# Side-chain substitutions in a nanobody against a DUF4351 domain-containing protein

The target is a DUF4351 domain-containing protein from the Bacteroidota/Chlorobiota group, and the sequence used may represent one domain of it.

Target sequence: MPYITSIEQLGFNRGLQQGIEQGIEKGMQQGIEKGMQQGIEKGIEQGLQQLRSVVPMLLTAKFGELPEDVLTKVQSIREPEMLSQLSLRVMTSASLHDFMQFFPND

Starting nanobody (VHH), 117 residues: QVQLVESGGGLVQSGDSLRLSCTASGRTISDDAVGWYRQAPGKRRELVADILNETNTYYADSVKGRFTISRDNTKDTVYLQMNSLKPEDTAVYYCNAVDLSDLRSYWGKGTQVTVSS

Structure prediction before any mutation:
């Protein structure tokens, strides 16, 4: 074992303790940030999947079997606000034809 | 340019029949969803009937049993046969076609139907 003076041993112990504390704080902060980002990302994705299924389900319940092209177009909408607006429009539409006039054209 | 053209409107007596026609220039409408709307003075435009395909049609309650929508793909034409016409059917009738591939819709200029008592 090398000789360590009292002053050198105090400096080594403080440096080691600071390094451990900084490493734990950084690791916890990074873990919390990553866990929150992953949880928010998964929650948004799951919510969008559920919203995307609502419009086709309402259309089918109200108007019956959808043409493939209409189903594909409705399923391509990913914006939550647009999905909510389309869901409400199903209720106020007299027919599938009437509904399709509210579909966004871009 | 796509242009829808309605024809077959006119002045008729209560109980008479008319047949409206809708055709397009610039594209075919044989694969489109096609609907007939009407607007009377001072009223909101309302859907009267539509045809999605040969087995999927819609009729407003006010015209069920009197009006028939049909399609003749050999003529690229959609018809609205209007029987037992009433003064309440007086309106401008508009054709609307929806291209199912992109869901764009196209309107005609309308044709006047006037039913006298």
């Amino acid at each position: 074992m090398p000789y360590i003076t009292s002053i050198e041993q105090l400096g080594f112990n403080r440096g080691l303790q600071q390094g451990i504390e900084q490493g734990i704080e950084k690791g916890m902060q990074q873990g919390i940030e990553k866990g929150m980002q992953q949880g928010i990302e998964k929650g948004i994705e799951q919510g969008l999947q559920q919203l995307r299924s609502v419009v086709p389900m309402l259309l089918t319940a109200k108007f019956g079997e959808l043409p493939e092209d209409v189903l594909t177009k409705v399923q391509s909408i990913r914006e939550p606000e647009m999905l909510s607006q389309l869901s409400l429009r199903v209720m106020t539409s007299a027919s599938l034809h009437d509904f399709m006039q509210f579909f966004p054209n871009d | 340019q796509v242009q829808l053209v309605e024809s077959g409107g006119g002045l008729v007596q209560s109980g008479d029949s008319l047949r409206l026609s809708c055709t397009a220039s610039g594209r075919t409408i044989s694969d489109d969803a096609v609907g007939w709307y009407r607007q009377a003075p001072g009223k909101r435009r309302e859907l009267v009937a539509d045809i999605l395909n040969e087995t999927n049609t819609y009729y407003a309650d006010s015209v069920k049993g009197r009006f028939t929508i049909s399609r003749d793909n050999t003529k690229d034409t959609v018809y609205l046969q209007m029987n037992s016409l009433k003064p309440e059917d007086t309106a401008v009738y508009y054709c609307n076609a929806v291209d199912l591939s992109d869901l764009r819709s196209y309107w005609g200029k309308g044709t006047q139907v006037t039913v006298s008592s």

The site comprises helices and loops in two stretches of the target, Phe63 to Val74 and Ala94 to Asp106. Numbering is sequential along each chain and follows no antibody scheme. All structures and binding effects described here are computed, and none has been measured.

1. Val98Ile, in the binder's CDR3, is predicted to improve binding and is carried forward. Like valine, isoleucine rests against target His97 and Met100, and its extra carbon may fill that space better. The gain comes although binder Tyr37 loses its hydrogen bond to target Gln101 and binder Trp107 loses its contact with the same residue.

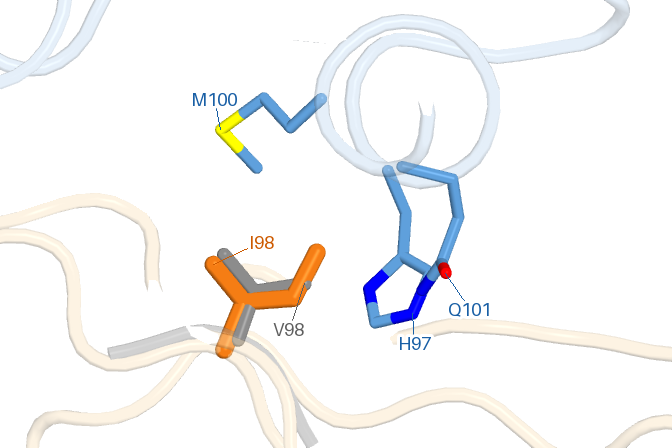
Val98Ile beside target His97, Met100 and Gln101, with the old side chain gray, the new one orange and target residues blue. Each close-up shows one of several predicted models, with close polar atoms joined by dashes; the text follows the consensus of the predictions, so the two can differ.

2. Leu100Lys, also in CDR3, is predicted to weaken binding greatly. Leucine lies against target Met100, whereas the lysine variant cannot be placed reliably on the target. Giving up a nonpolar contact without an adequate replacement is a possible cause.

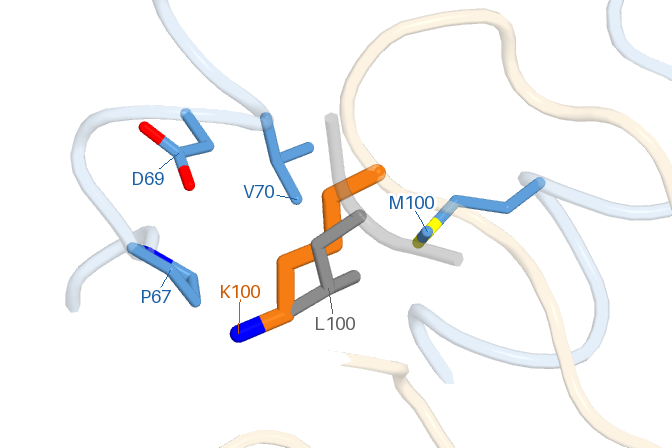
Leu100Lys near target Pro67, Asp69, Val70 and Met100.

3. Leu100Asn is computed to be strongly unfavorable. No dependable model of the complex emerges, but a short, polar amide seems a poor substitute for leucine against target Met100.

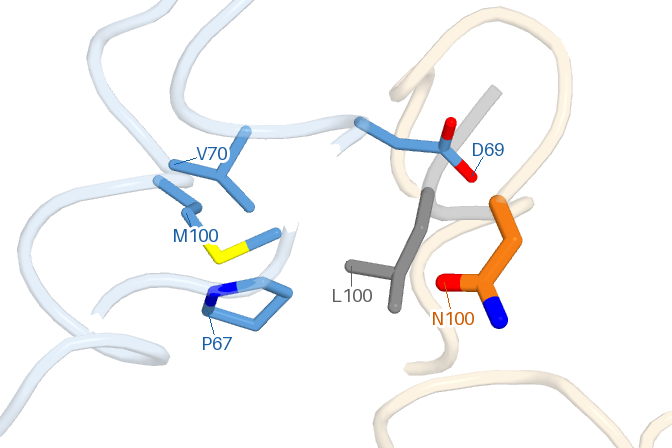
Leu100Asn with target Pro67, Asp69, Val70 and Met100.

4. Val34Thr, in CDR1, leaves predicted binding about the same and is not retained. Both residues only graze target His97. New contacts elsewhere, from binder Ile98 and Ser105 to target Gln101 and from binder Leu103 to target Met100, bring no net benefit.

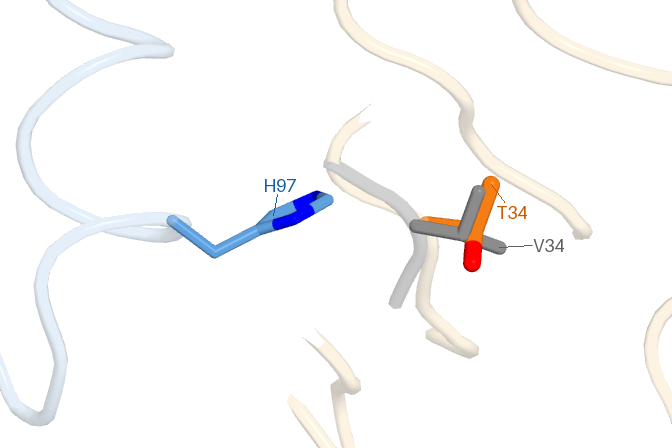
Val34Thr beside target His97.

5. Leu100Phe is predicted to impair binding, so leucine stays. The ring keeps the contact with target Met100 and reaches target Pro67 and Val70. Binder Tyr37 and the backbone of binder Ala33 and Gly35 also gain hydrogen bonds to target His97. These added contacts do not explain the decline.

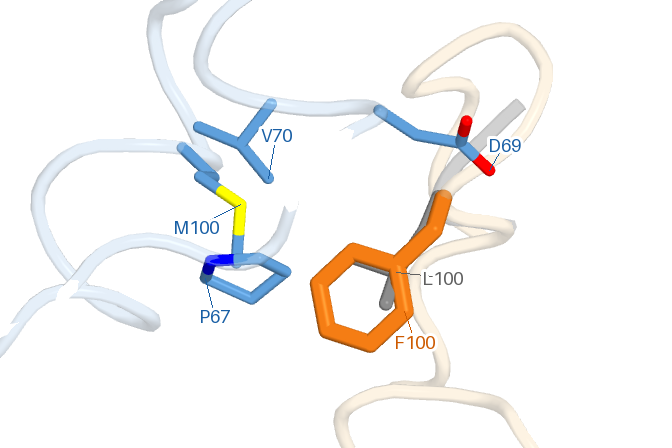
Leu100Phe alongside target Pro67, Asp69, Val70 and Met100.

6. Ile98Asn is predicted to diminish binding sharply. Isoleucine sits against target His97 and Met100, while the variant has no trustworthy bound arrangement. Asparagine is only somewhat smaller, which suggests that nonpolar character matters here.

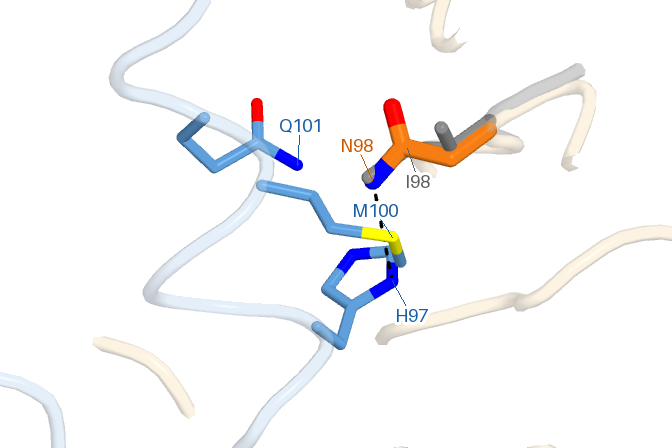
Ile98Asn near target His97, Met100 and Gln101.

7. Leu103Phe, in CDR3, is predicted to strengthen binding and joins Ile98 in the best design so far. Leucine contacts target Lys73 and Phe103; the new ring keeps these and adds target Asp69, Val70 and Met100. Its broader surface plausibly bridges the two stretches of the site more fully. Binder Ser105 also gains a hydrogen bond to target Gln101.

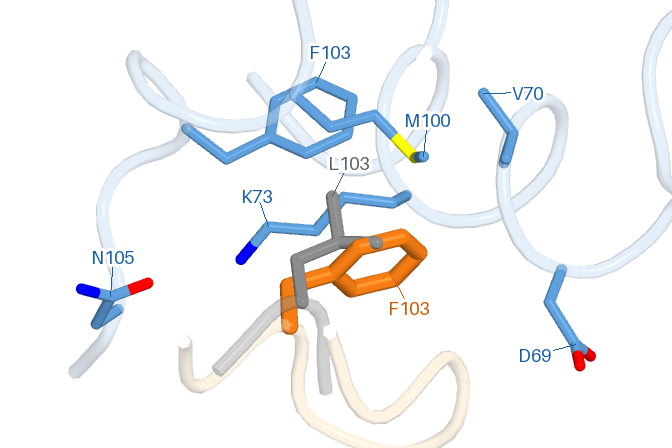
Binder Leu103Phe among target Asp69, Val70, Lys73, Met100, Phe103 and Asn105.

8. Tyr58Phe, in CDR2, is computed to be highly unfavorable. Tyrosine lies against the target loop at Ala94 and Ser95, and without its hydroxyl the binder's placement becomes uncertain. The hydroxyl may suit this partly polar loop, but it has no modelled hydrogen bond to the target that would account for so large an effect.

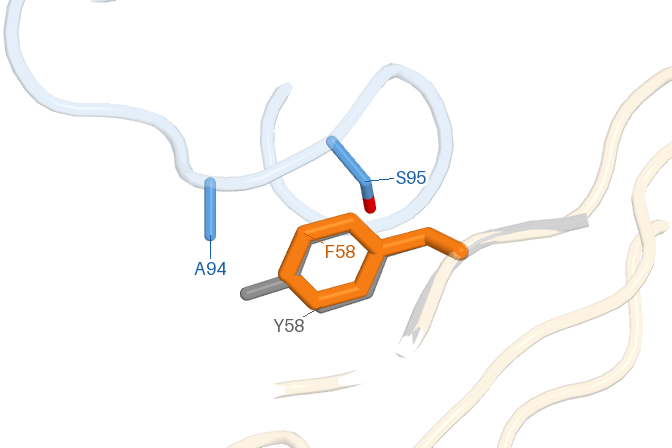
Tyr58Phe, superimposed on the earlier design's pose, beside target Ala94 and Ser95.

9. Ala33Ser, in CDR1, is predicted to boost binding and is kept. Alanine scarcely reaches target His97 and Met100, whereas serine forms a hydrogen bond to that histidine. Supplying the imidazole with a polar partner while adding little bulk appears to outweigh the lost contact between binder Leu52 and target Leu96.

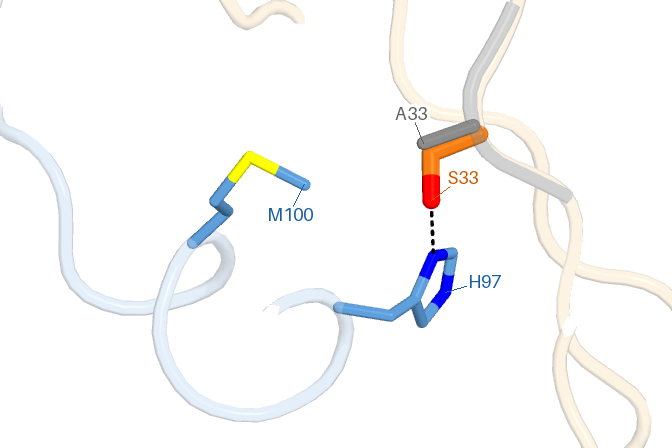
Ala33Ser with target His97 and Met100.

10. With Tyr58Leu, binding is predicted to weaken severely. The tyrosine ring that meets target Ala94 and Ser95 is removed, and no convincing complex is obtained. Together with the phenylalanine variant, this suggests that hydrophobicity alone is insufficient at this position.

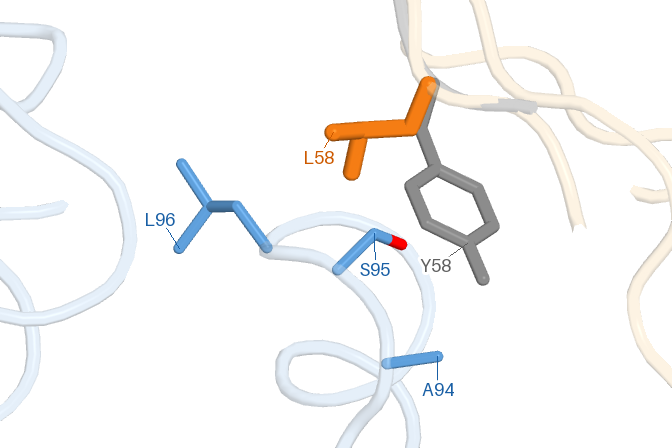
Tyr58Leu, overlaid on the earlier design's pose, near target Ala94, Ser95 and Leu96.

11. Asp102Ser, in CDR3, is computed to be roughly neutral, and aspartate remains. Either side chain makes only marginal contact with target Asn105, so the negative charge probably contributes little to the interface.

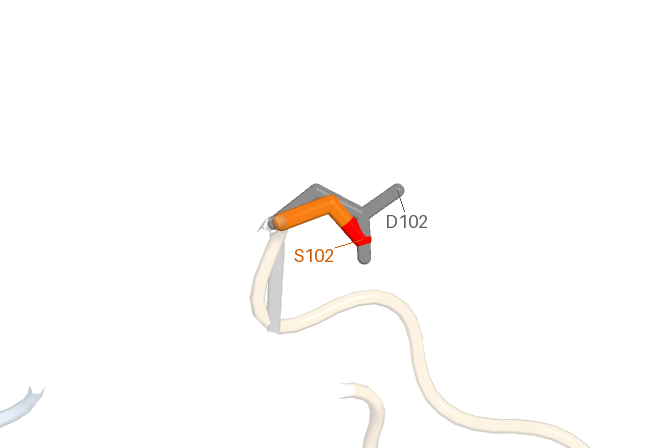
Asp102Ser, with no target residue close enough to be drawn.

12. Ser105Lys, in CDR3, is computed to be favorable and enters the best design so far. Serine hydrogen-bonds to target Gln101. Lysine instead lies along that residue and hydrogen-bonds to the backbone of target Met100 and Phe103, while its own backbone bonds to target Asn105. Its length probably brings the amino group to carbonyl oxygens left exposed at the end of the target helix.

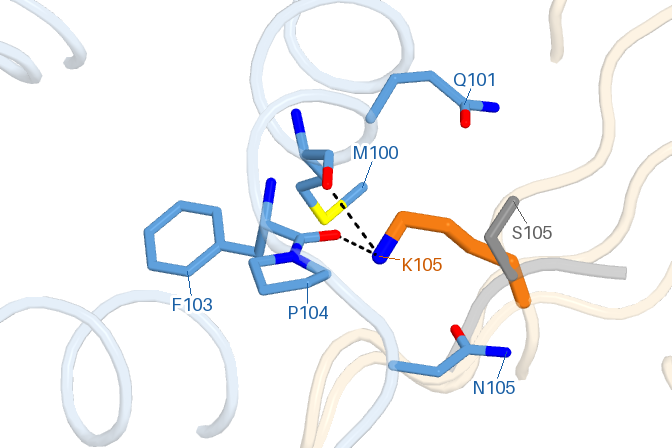
Binder Ser105Lys with target Met100, Gln101, Phe103, Pro104 and Asn105.

13. Val34Ser has no appreciable effect on predicted binding and is not adopted. Serine, like valine and threonine, merely brushes target His97, consistent with a side chain that plays little part in recognition.

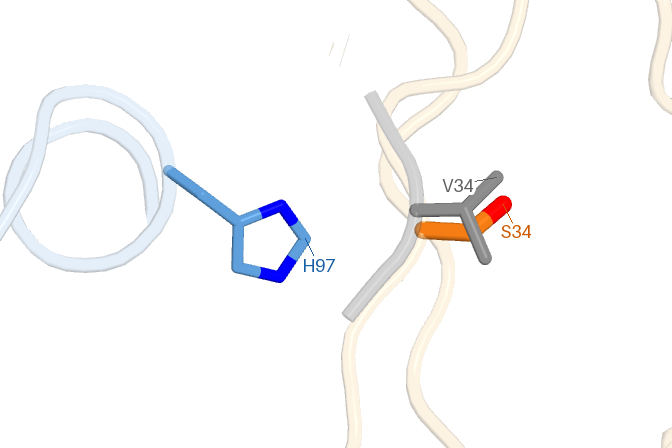
Val34Ser near target His97.

14. Leu100Arg is predicted to leave binding essentially unchanged, and leucine is retained. In the best design so far, leucine contacts target Pro67, Val70 and Met100. Arginine exchanges this packing for a salt bridge with target Asp69, and binder Phe103 loses contact with target Val70. The salt bridge may offset these losses, although the lysine result, obtained in an earlier design, suggests that positive charge alone is not enough.

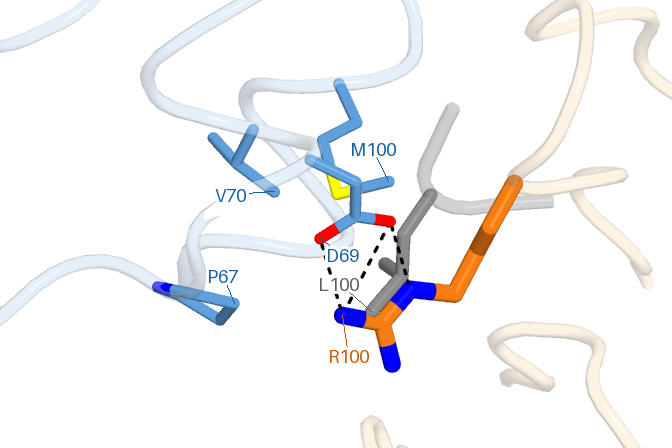
Leu100Arg beside target Pro67, Asp69, Val70 and Met100.

15. Gly35Asp, in CDR1, is predicted to impair binding greatly. Glycine hardly contacts target His97, whereas aspartate presses against it, as binder Ser33 now also does. Binder Tyr37 loses both its packing against that histidine and its hydrogen bond to target Gln101. A charged side chain in this confined space probably disturbs the neighboring contacts.

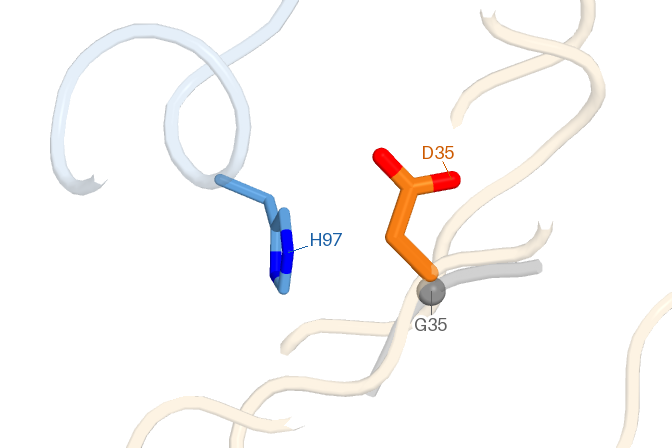
Gly35Asp next to target His97.

16. Asp50Gln, in CDR2, is computed to be very unfavorable. Aspartate hydrogen-bonds to target Ser95 and lies against target His97. Glutamine preserves both interactions and adds a bond to the histidine's backbone, so the contacts do not account for the loss. The shorter reach or negative charge of aspartate may be what matters.

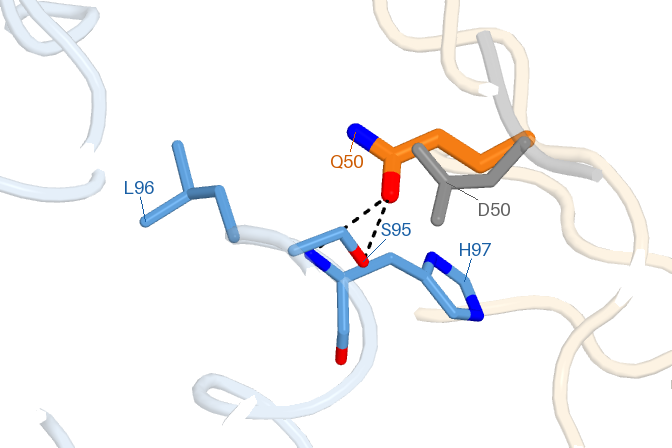
Asp50Gln with target Ser95, Leu96 and His97.

17. Ile98Gly is predicted to diminish binding drastically. Isoleucine at this stage contacts target His97, Met100 and Gln101, and without its side chain the binding arrangement is unresolved. Glycine presumably leaves a gap and loosens CDR3, which agrees with the need for nonpolar bulk inferred from valine and asparagine.

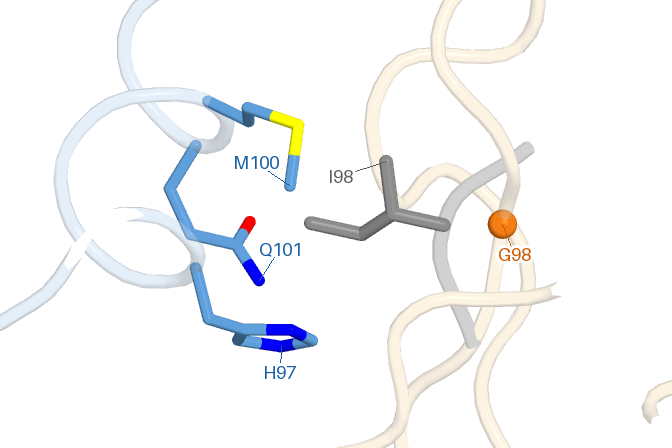
Ile98Gly, placed on the earlier design's pose, near target His97, Met100 and Gln101.

18. Asp50His is predicted to weaken binding by a wide margin. The aspartate that engages target Ser95 and His97 gives way to a bulkier ring, and the variant finds no reliable position on the target. As with glutamine, added size or lost negative charge could be responsible.

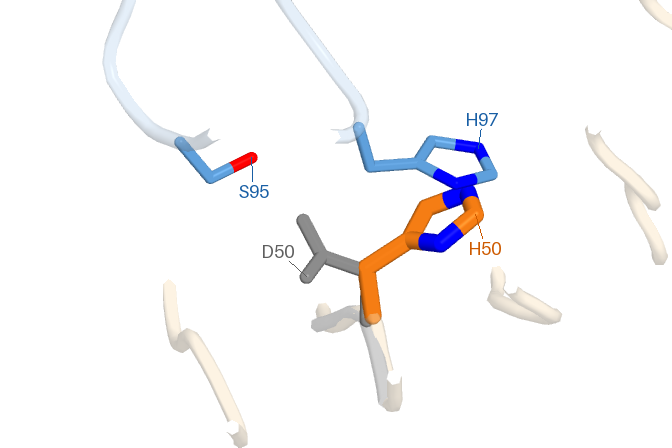
Asp50His, superimposed on the earlier design's pose, beside target Ser95 and His97.

The best design overall combines Ala33Ser, Val98Ile, Leu103Phe and Ser105Lys. Together these substitutions are predicted to improve binding greatly over the starting nanobody, although the interface is modelled with only moderate confidence.

Final sequence: QVQLVESGGGLVQSGDSLRLSCTASGRTISDDSVGWYRQAPGKRRELVADILNETNTYYADSVKGRFTISRDNTKDTVYLQMNSLKPEDTAVYYCNAIDLSDFRKYWGKGTQVTVSS

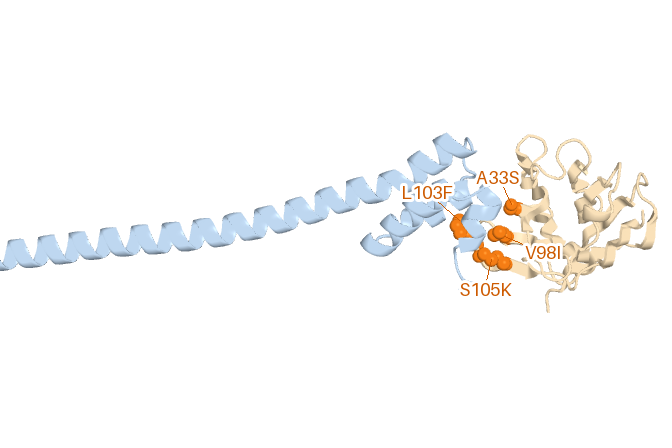
The whole final complex, with the target pale blue, the binder pale orange and the side chains that differ from the start as orange spheres.

The predictions favor a binder that surrounds target His97 with compact polar partners and covers the surface around target Met100 with nonpolar side chains. On the binder, Ser33 and Asn96 hydrogen-bond to the histidine, while Asp50 lies against it and bonds to target Ser95. The nonpolar cover comes from CDR3, with isoleucine preferred at 98, leucine suitable at 100, and phenylalanine at 103 reaching target Val70, Lys73 and Val74. A long hydrogen-bond donor, lysine, is favored at binder position 105 to meet the target backbone, and tyrosine at 58 to lie against target Ala94 and Ser95. Binder Tyr37, Leu47 and Leu52 complete the interface, but their preferences are untested.

The predictions disfavor a polar or absent side chain at binder position 98, aspartate in place of Gly35, larger residues lacking the charge of Asp50, and purely hydrophobic replacements for Tyr58. Binder position 100 tolerates arginine but fares worse with lysine, asparagine or phenylalanine, while the small polar substitutions at 34 and 102 make little difference. Additional contacts alone are no assurance of stronger predicted binding to this target.